User: What surface of the target does this minibinder cover? The target is the chromophore lyase CpcS/CpeS.

Target sequence: MVIVKHVTEFFEQSFGRWRSQRSGHHLAFSHFEEVRSTIDIEPLTAADPAVAELCHRYGVSAEAITHPFRMRWQGESDWEENATFEGSTVLVPVPDPGDATRGKLLRDQGYAETVAAVGEYAFGPDGTFVLFTDYERASAEERIWFATPNVRFRVSLIRTRDGAGVTTASFSSEIRALAK

Starting binder: MSFAKKLVLKLYKIMKRLSPDEEYVEEFLARMEKVVEESPGDDDVIKVFLELVEIFREFIEELEERNQ

The two are predicted to dock like this:
């Protein structure tokens, strides 16, 4: 297992194409879901218009960001007759000054809602990347760690803000694949 | 089959793919099965989920140390 405690190393190791298998539990419906997807993580630069717009929106200097990227996904779920889905988002890590182990993550499309959002990330002592993102009606907690440079795992919890508690829990395996 | 049991089966398959050491894999499987056994109701599904994930996290961490 590769222990990654630095935002630069984590995102550099994330770049590429991944085959994802997610097992989810939707507690409100007592329903299990299996999702297969391909995820492409492509590095961007601060000059990219989407990166610049996100920085402008949140008042973040281009000098404060690191390793901006675009994530694209395409896949299918077994929940509703093999429904297919796809999407993309731009993400901009903004490390805390002088601390490469924590910071903010700007994104133009949120995980739980399709609006721009700001998450807060930190690396745990074991190298796990932990991300909290608050939305209007929900919050998401994600934990990601690498077993090898080519194999990583993700845990996700979604909670409602109206006091109902956790509504979705999922576990994903992600295995690096060849690009296109 | 409960979500916890489904997750244990998934984790077992992953552990077998990651390590040829059958005794090592079975040790961690037994720990996961004990967590499910000690939580026979569905009152704390999230707690069981997180405990299983933590055991799996330990499997991965210890596996890396063995491969160094």
């Amino acid at each position: 297992m590769v222990i990654v405690k630095h935002v630069t190393e984590f995102f550099e190791q994330s770049f590429g194409r991944w085959r994802s298998q997610r097992s989810g539990h939707h507690l409100a419906f007592s329903h299990f879901e299996e999702v297969r997807s391909t995820i492409d993580i492509e590095p961007l630069t601060a000059a990219d218009p989407a990166v610049a717009e996100l920085c402008h929106r949140y008042g973040v200097s281009a000098e404060a960001i690191t390793h901006p990227f675009r994530m694209r996904w395409q896949g299918e779920s077994d929940w509703e007759e093999n429904a297919t889905f796809e999407g993309s988002t731009v993400l901009v890590p903004v490390p805390d000054p002088g601390d490469a182990t924590r910071g903010k993550l700007l994104r133009d499309q949120g995980y739980a809602e399709t609006v721009a959002a700001v998450g807060e990330y930190a690396f745990g002592p074991d190298g796990t990347f932990v991300l909290f993102t608050d939305y209007e009606r929900a919050s998401a907690e994600e934990r990601i760690w690498f077993a090898t440079p080519n194999v990583r795992f993700r845990v996700s919890l979604i909670r409602t803000r109206d006091g109902a508690g956790v509504t979705t829990a999922s576990f994903s395996s992600e295995i690096r694949a060849l690009a296109k | 089959m409960s979500f916890a049991k489904k997750l244990v089966l998934k984790l077992y398959k992953i552990m077998k793919r990651l390590s040829p050491d059958e005794e090592y894999v079975e040790e961690f499987l037994a720990r996961m099965e004990k967590v499910v056994e000690e939580s026979p109701g569905d009152d704390d599904v999230i707690k069981v989920f997180l405990e299983l994930v933590e055991i799996f996290r330990e499997f991965i961490e210890e596996l890396e140390e063995r491969n160094q």

Advisor: It covers a largely hydrophobic stretch of β-strands, including target F32, W145, F153 and F171, with polar D126 and T128 alongside. Binder helices 1 and 3 lie against it. All structures and binding outcomes here are computational predictions, not measurements.

User: The first candidate is R57->Y + E64->Y. What do those binder residues touch?

Advisor: R57 forms a salt bridge with target D126, hydrogen-bonds to T128 and rests against W145, while E64 touches target M1. Computed binding drops sharply, and the binder cannot be placed reliably. Tyrosine cannot replace the salt bridge, a plausible cause, though either mutation could be responsible.

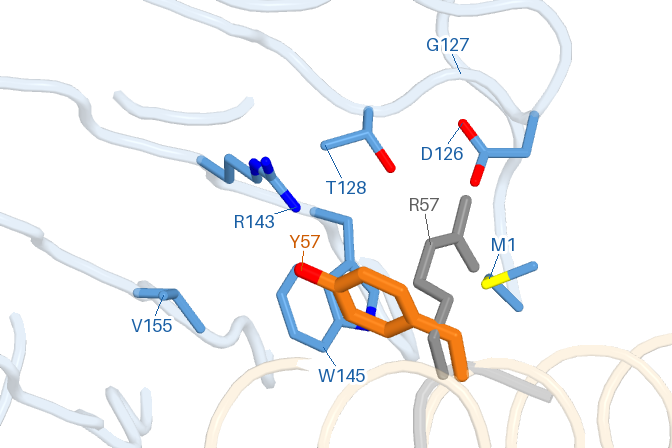
R57->Y, overlaid on the earlier pose near target D126, T128 and W145, with the old side chain gray, the new one orange and target residues blue. These views use one predicted model apiece and draw its polar contacts as dashes; the text counts only contacts that most of the models share.

User: What about E61->Y?

Advisor: E61 only grazes target M1. The modelled interaction gets stronger, making this the parent sequence. The tyrosine reaches target I3, probably burying nonpolar surface that glutamate covers poorly.

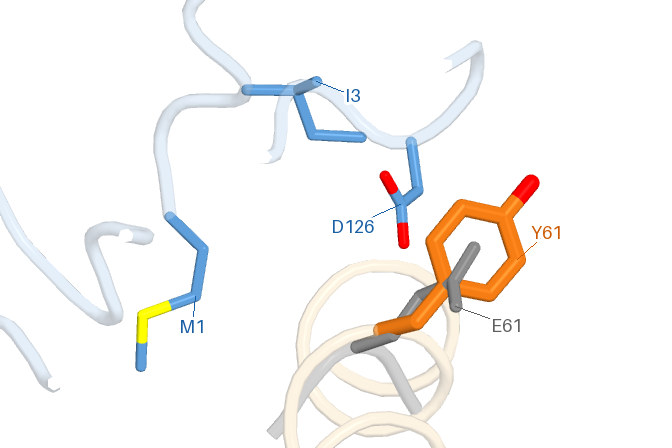
E61->Y beside target M1, I3 and D126.

User: And K13->R + L18->F?

Advisor: K13 has no lasting target contact, and L18 touches target F153. Computed binding is essentially unchanged, so neither mutation is kept. R13 also makes no lasting contact, while F18 adds target A147 and V151 without evident benefit.

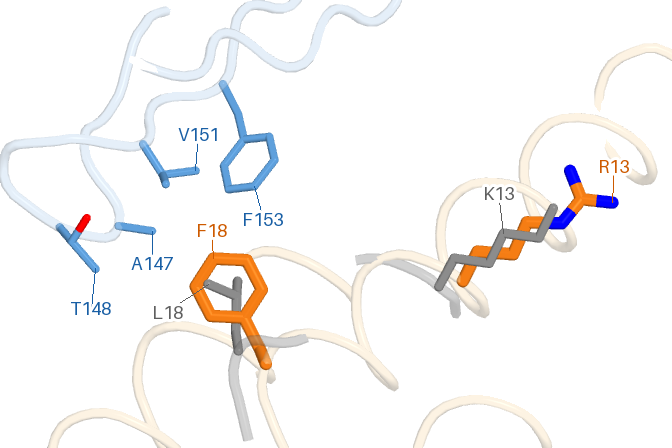
L18->F and K13->R, with target A147, V151 and F153.

User: How does L18->V + E64->D fare?

Advisor: In the parent sequence, L18 meets target F153, and E64 lies against target M1, hydrogen-bonding to its backbone. The modelled interface deteriorates badly. V18 loses contact and D64 merely brushes target A147. Binder F3 and Y61 also lose target S23 and I3, respectively. Both replacements may simply be too short.

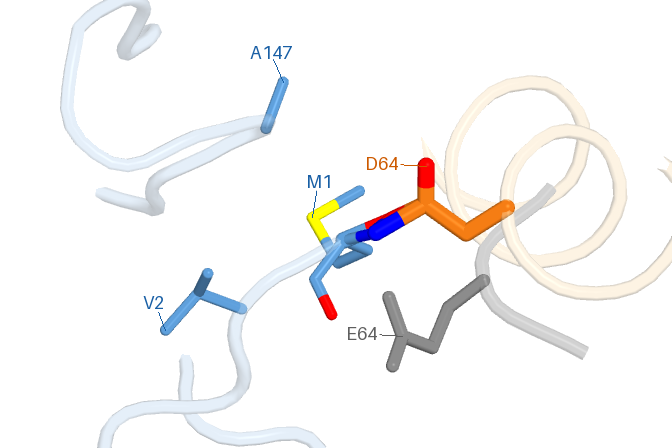
E64->D near target M1, V2 and A147.

User: What happens with K10->R + R57->L?

Advisor: K10 hydrogen-bonds to target S23 and the Q21 backbone and touches F171; R57 pairs with target D126 and contacts W145. This candidate scores far below the parent sequence in predicted binding, with no dependable pose. Removing the salt bridge is again a suspect, but R10 could contribute.

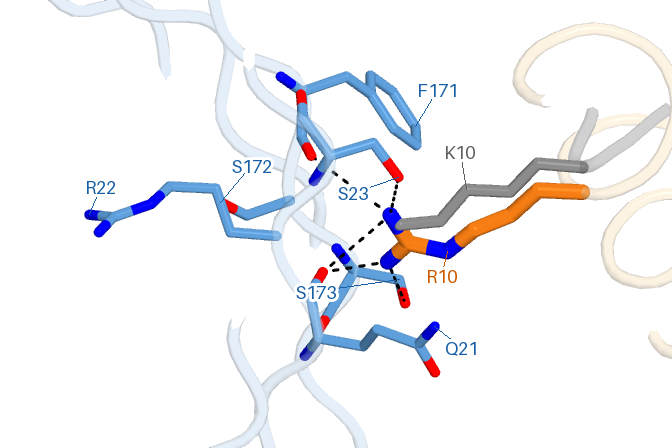
K10->R near target Q21, S23 and F171.

User: What about F3->Y + F49->P?

Advisor: F3 covers target S23, G24, H25 and F32, while F49 nestles among target V155, L157, A169, S170 and F171. The pair is computed to be highly unfavorable, and the binder's position becomes uncertain. Proline removes a large hydrophobic ring and probably disrupts helix 3, though the tyrosine's effect cannot be separated out.

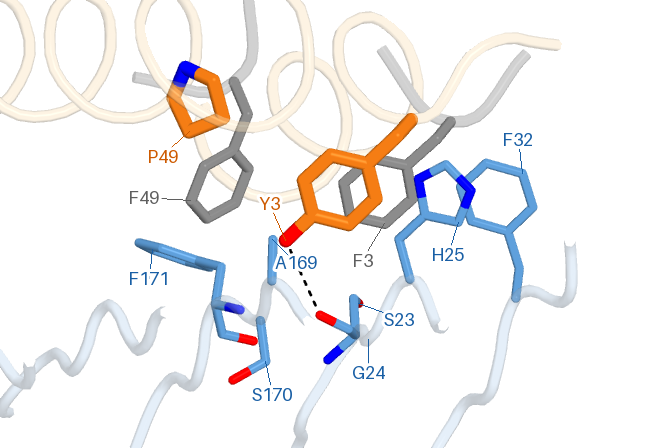
F3->Y and F49->P, with target H25, F32, A169 and F171.

User: And F56->L alone?

Advisor: F56 sits against the target's aromatic W145, F153 and F171. The modelled interaction gets weaker. Leucine keeps F153 and F171 but loses W145, suggesting it is too small to span them. Binder F3 also loses target S23, and binder E64 its hydrogen bond to target M1.

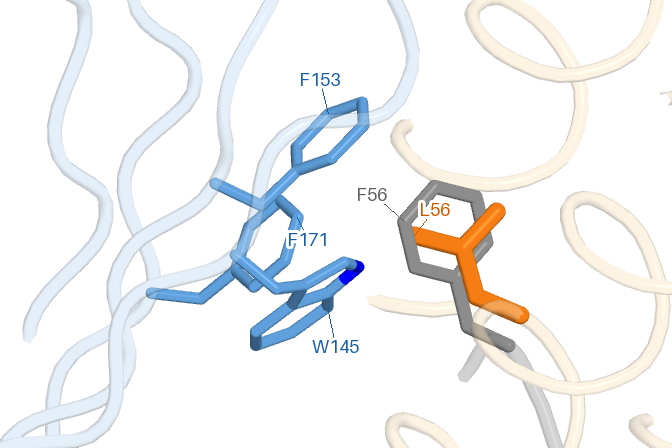
F56->L among target W145, F153 and F171.

User: How about K10->V + E64->N?

Advisor: K10 supplies hydrogen bonds to target Q21 and S23 and contacts F171, and E64 bonds to the backbone of target M1. Computed binding goes up, and both mutations join Y61 in the parent sequence. V10 only skims target S23 and E34, while N64 hydrogen-bonds to the backbone of target A147. Binder F3 loses target S23 and G24, and binder Y61 loses target I3. The new bond may help, or shedding charges that are costly to bury, but the contacts do not clearly explain the gain.

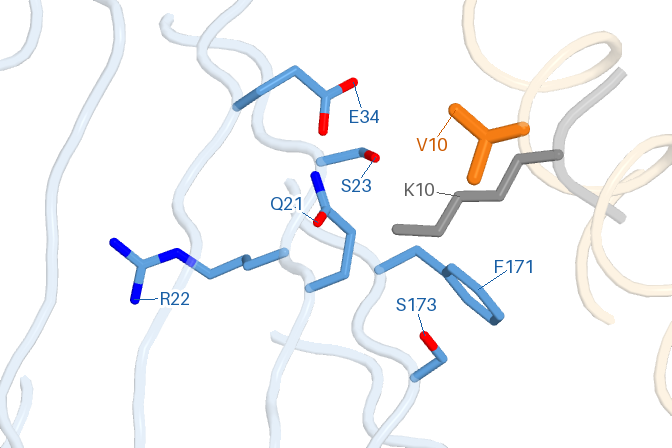
K10->V near target Q21, S23, E34 and F171.

User: What does K6->Y + F49->A do?

Advisor: K6 leans on target F32, and F49 fills the patch around target V155, L157 and F171. Predicted binding goes down steeply, leaving no trustworthy pose. Alanine suits a helix but would leave that patch uncovered, so the ring itself may matter. Y6 could share the blame.

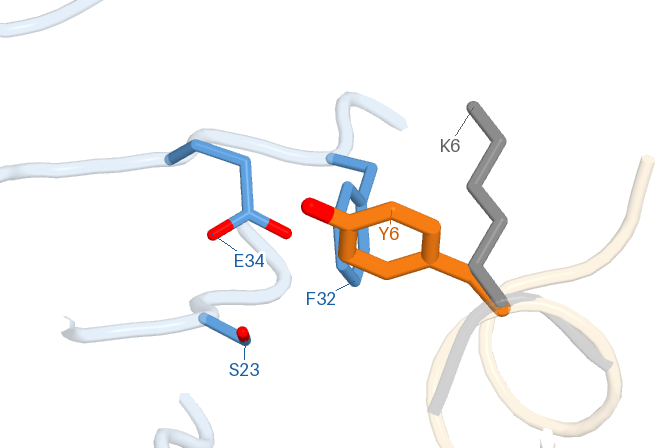
K6->Y, overlaid on the earlier pose near target S23, F32 and E34.

User: What if F56->L is made in this parent sequence?

Advisor: F56 still bridges target W145, F153 and F171. Here the modelled interaction gets much weaker. Leucine retains only F171, and losing F153 as well may explain the larger penalty.

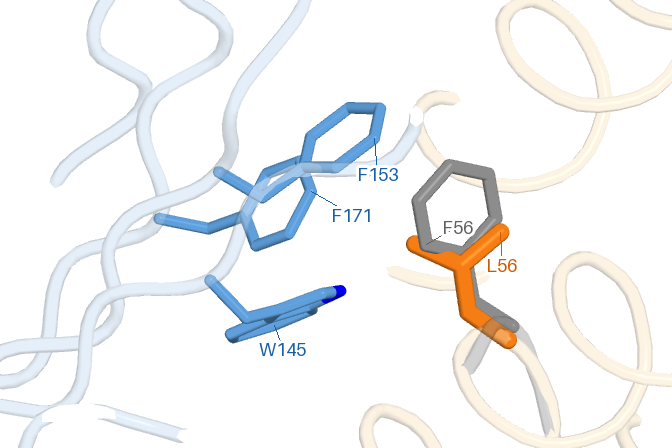
F56->L beside target W145, F153 and F171.

User: And L7->H + F56->Y?

Advisor: L7 touches target F171, part of the aromatic cluster that binder F56 contacts. The modelled interface deteriorates severely, and no reliable placement emerges. Both mutations bring polar groups to a greasy surface, where burying them may be costly, but neither is tested alone.

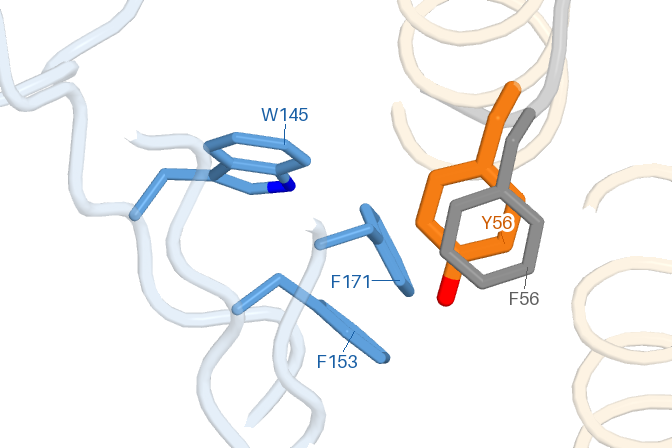
F56->Y with target W145, F153 and F171.

User: What about A4->P + L7->I?

Advisor: A4 makes no sustained target contact, and L7 rests on target F171. The modelled interface improves, so both mutations enter the parent sequence. P4 stays off the target, I7 lightly touches target S23, F32 and F171, and binder F3 gains target A169. Proline is often tolerated near a helix's start, and the pair may subtly reseat helix 1.

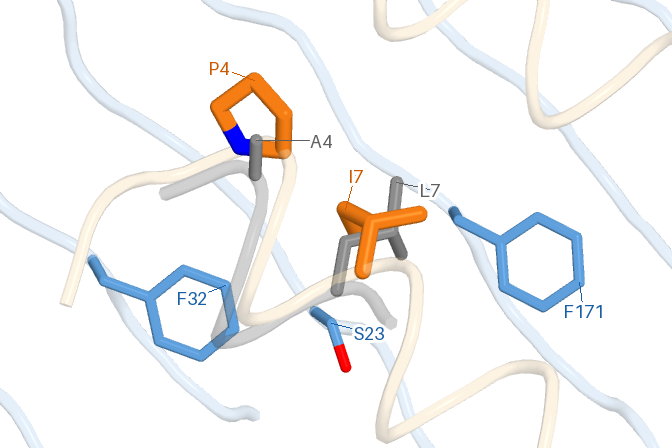
L7->I and A4->P, with target S23, F32 and F171.

User: How does F56->L + N64->H compare?

Advisor: F56 spans the target's aromatic cluster, while N64 touches target M1 and hydrogen-bonds to the A147 backbone. Computed binding falls a long way. L56 keeps only target F171, and H64 retains the bond and lies against A147 but leaves M1. Given its earlier results, leucine probably accounts for much of the loss.

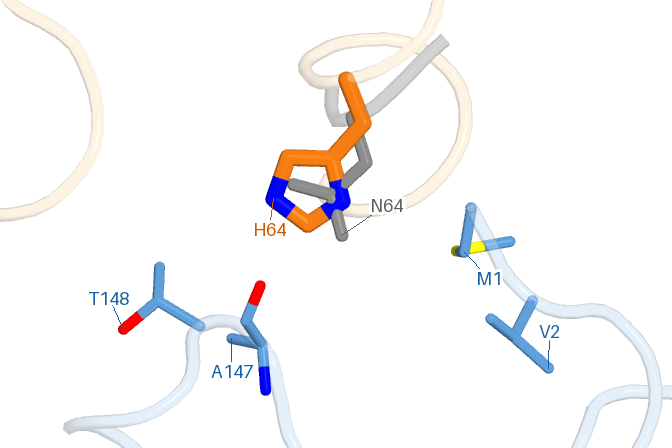
N64->H near target M1, A147 and T148.

User: And K6->R + F56->L?

Advisor: K6 contacts target F32, and F56 contacts target W145, F153 and F171. The combination is computed to be unfavorable. R6 keeps F32, but L56 again holds only F171, the likeliest cause. Elsewhere, binder R17 gains target I175, and binder N64 loses its bond to target A147.

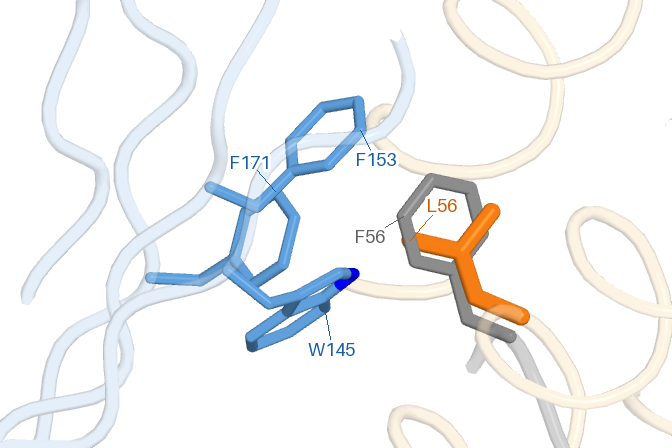
F56->L next to target W145, F153 and F171.

User: What about L18->F + N64->H?

Advisor: L18 now just brushes target F153, and N64 touches target M1 while bonding to A147. In predicted binding, the candidate scores below the parent sequence. F18 reaches target A147, V151 and F153, while H64 stays against M1 and bonds to its backbone instead. Since F18 appears in an earlier neutral pair, histidine may fit less well than asparagine, though neither mutation is isolated.

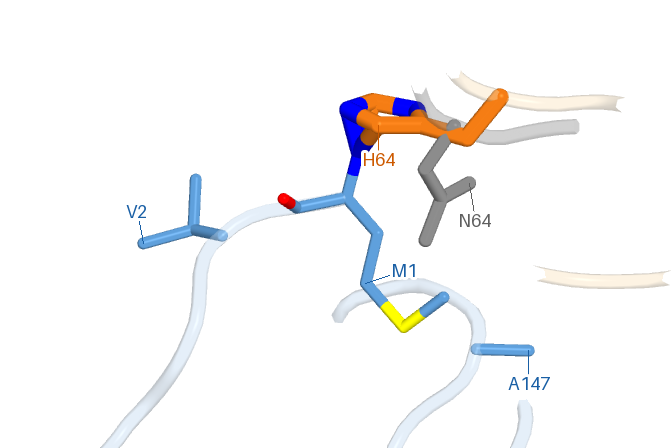
N64->H beside target M1, V2 and A147.

User: Which design comes out best overall?

Advisor: The one carrying A4->P + L7->I + K10->V + E61->Y + E64->N. Its computed binding is far stronger than the starting binder's, and its interface is predicted with confidence.

Final binder: MSFPKKIVLVLYKIMKRLSPDEEYVEEFLARMEKVVEESPGDDDVIKVFLELVEIFREFIYELNERNQ

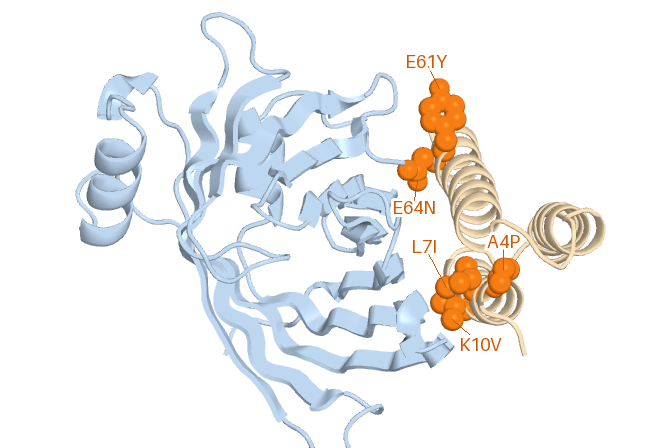
The final complex, with the target pale blue, the binder pale orange and side chains that differ from the start as orange spheres.

User: So what does this target want from a binder?

Advisor: The predictions favor a hydrophobic core with selected polar contacts at its edge. On binder helix 3, the best-supported preference is phenylalanine at 56, spanning target W145, F153 and F171. They also favor keeping the large ring of binder F49 over target V155, L157 and F171, and binder R57 paired with target D126, although that evidence comes from double mutations. Binder I46, L50, V53 and I60 add nonpolar cover.

Near the target's N-terminus, the predictions favor tyrosine at binder 61, which ends up against target M1, and asparagine at binder 64, bonding to the target A147 backbone. On helix 1, binder F3 and K6 cover target F32, while aliphatic V10, L11 and I14 meet target F171. Binder P4 and I7 are favored as a pair.

The predictions argue against leucine at binder 56 and, less certainly, against stripping the ring from 49, removing the charge at 57, shortening 18 and 64 together or putting polar groups against the target's aromatic cluster. Extra contacts alone, as with binder F18, do not guarantee better computed binding.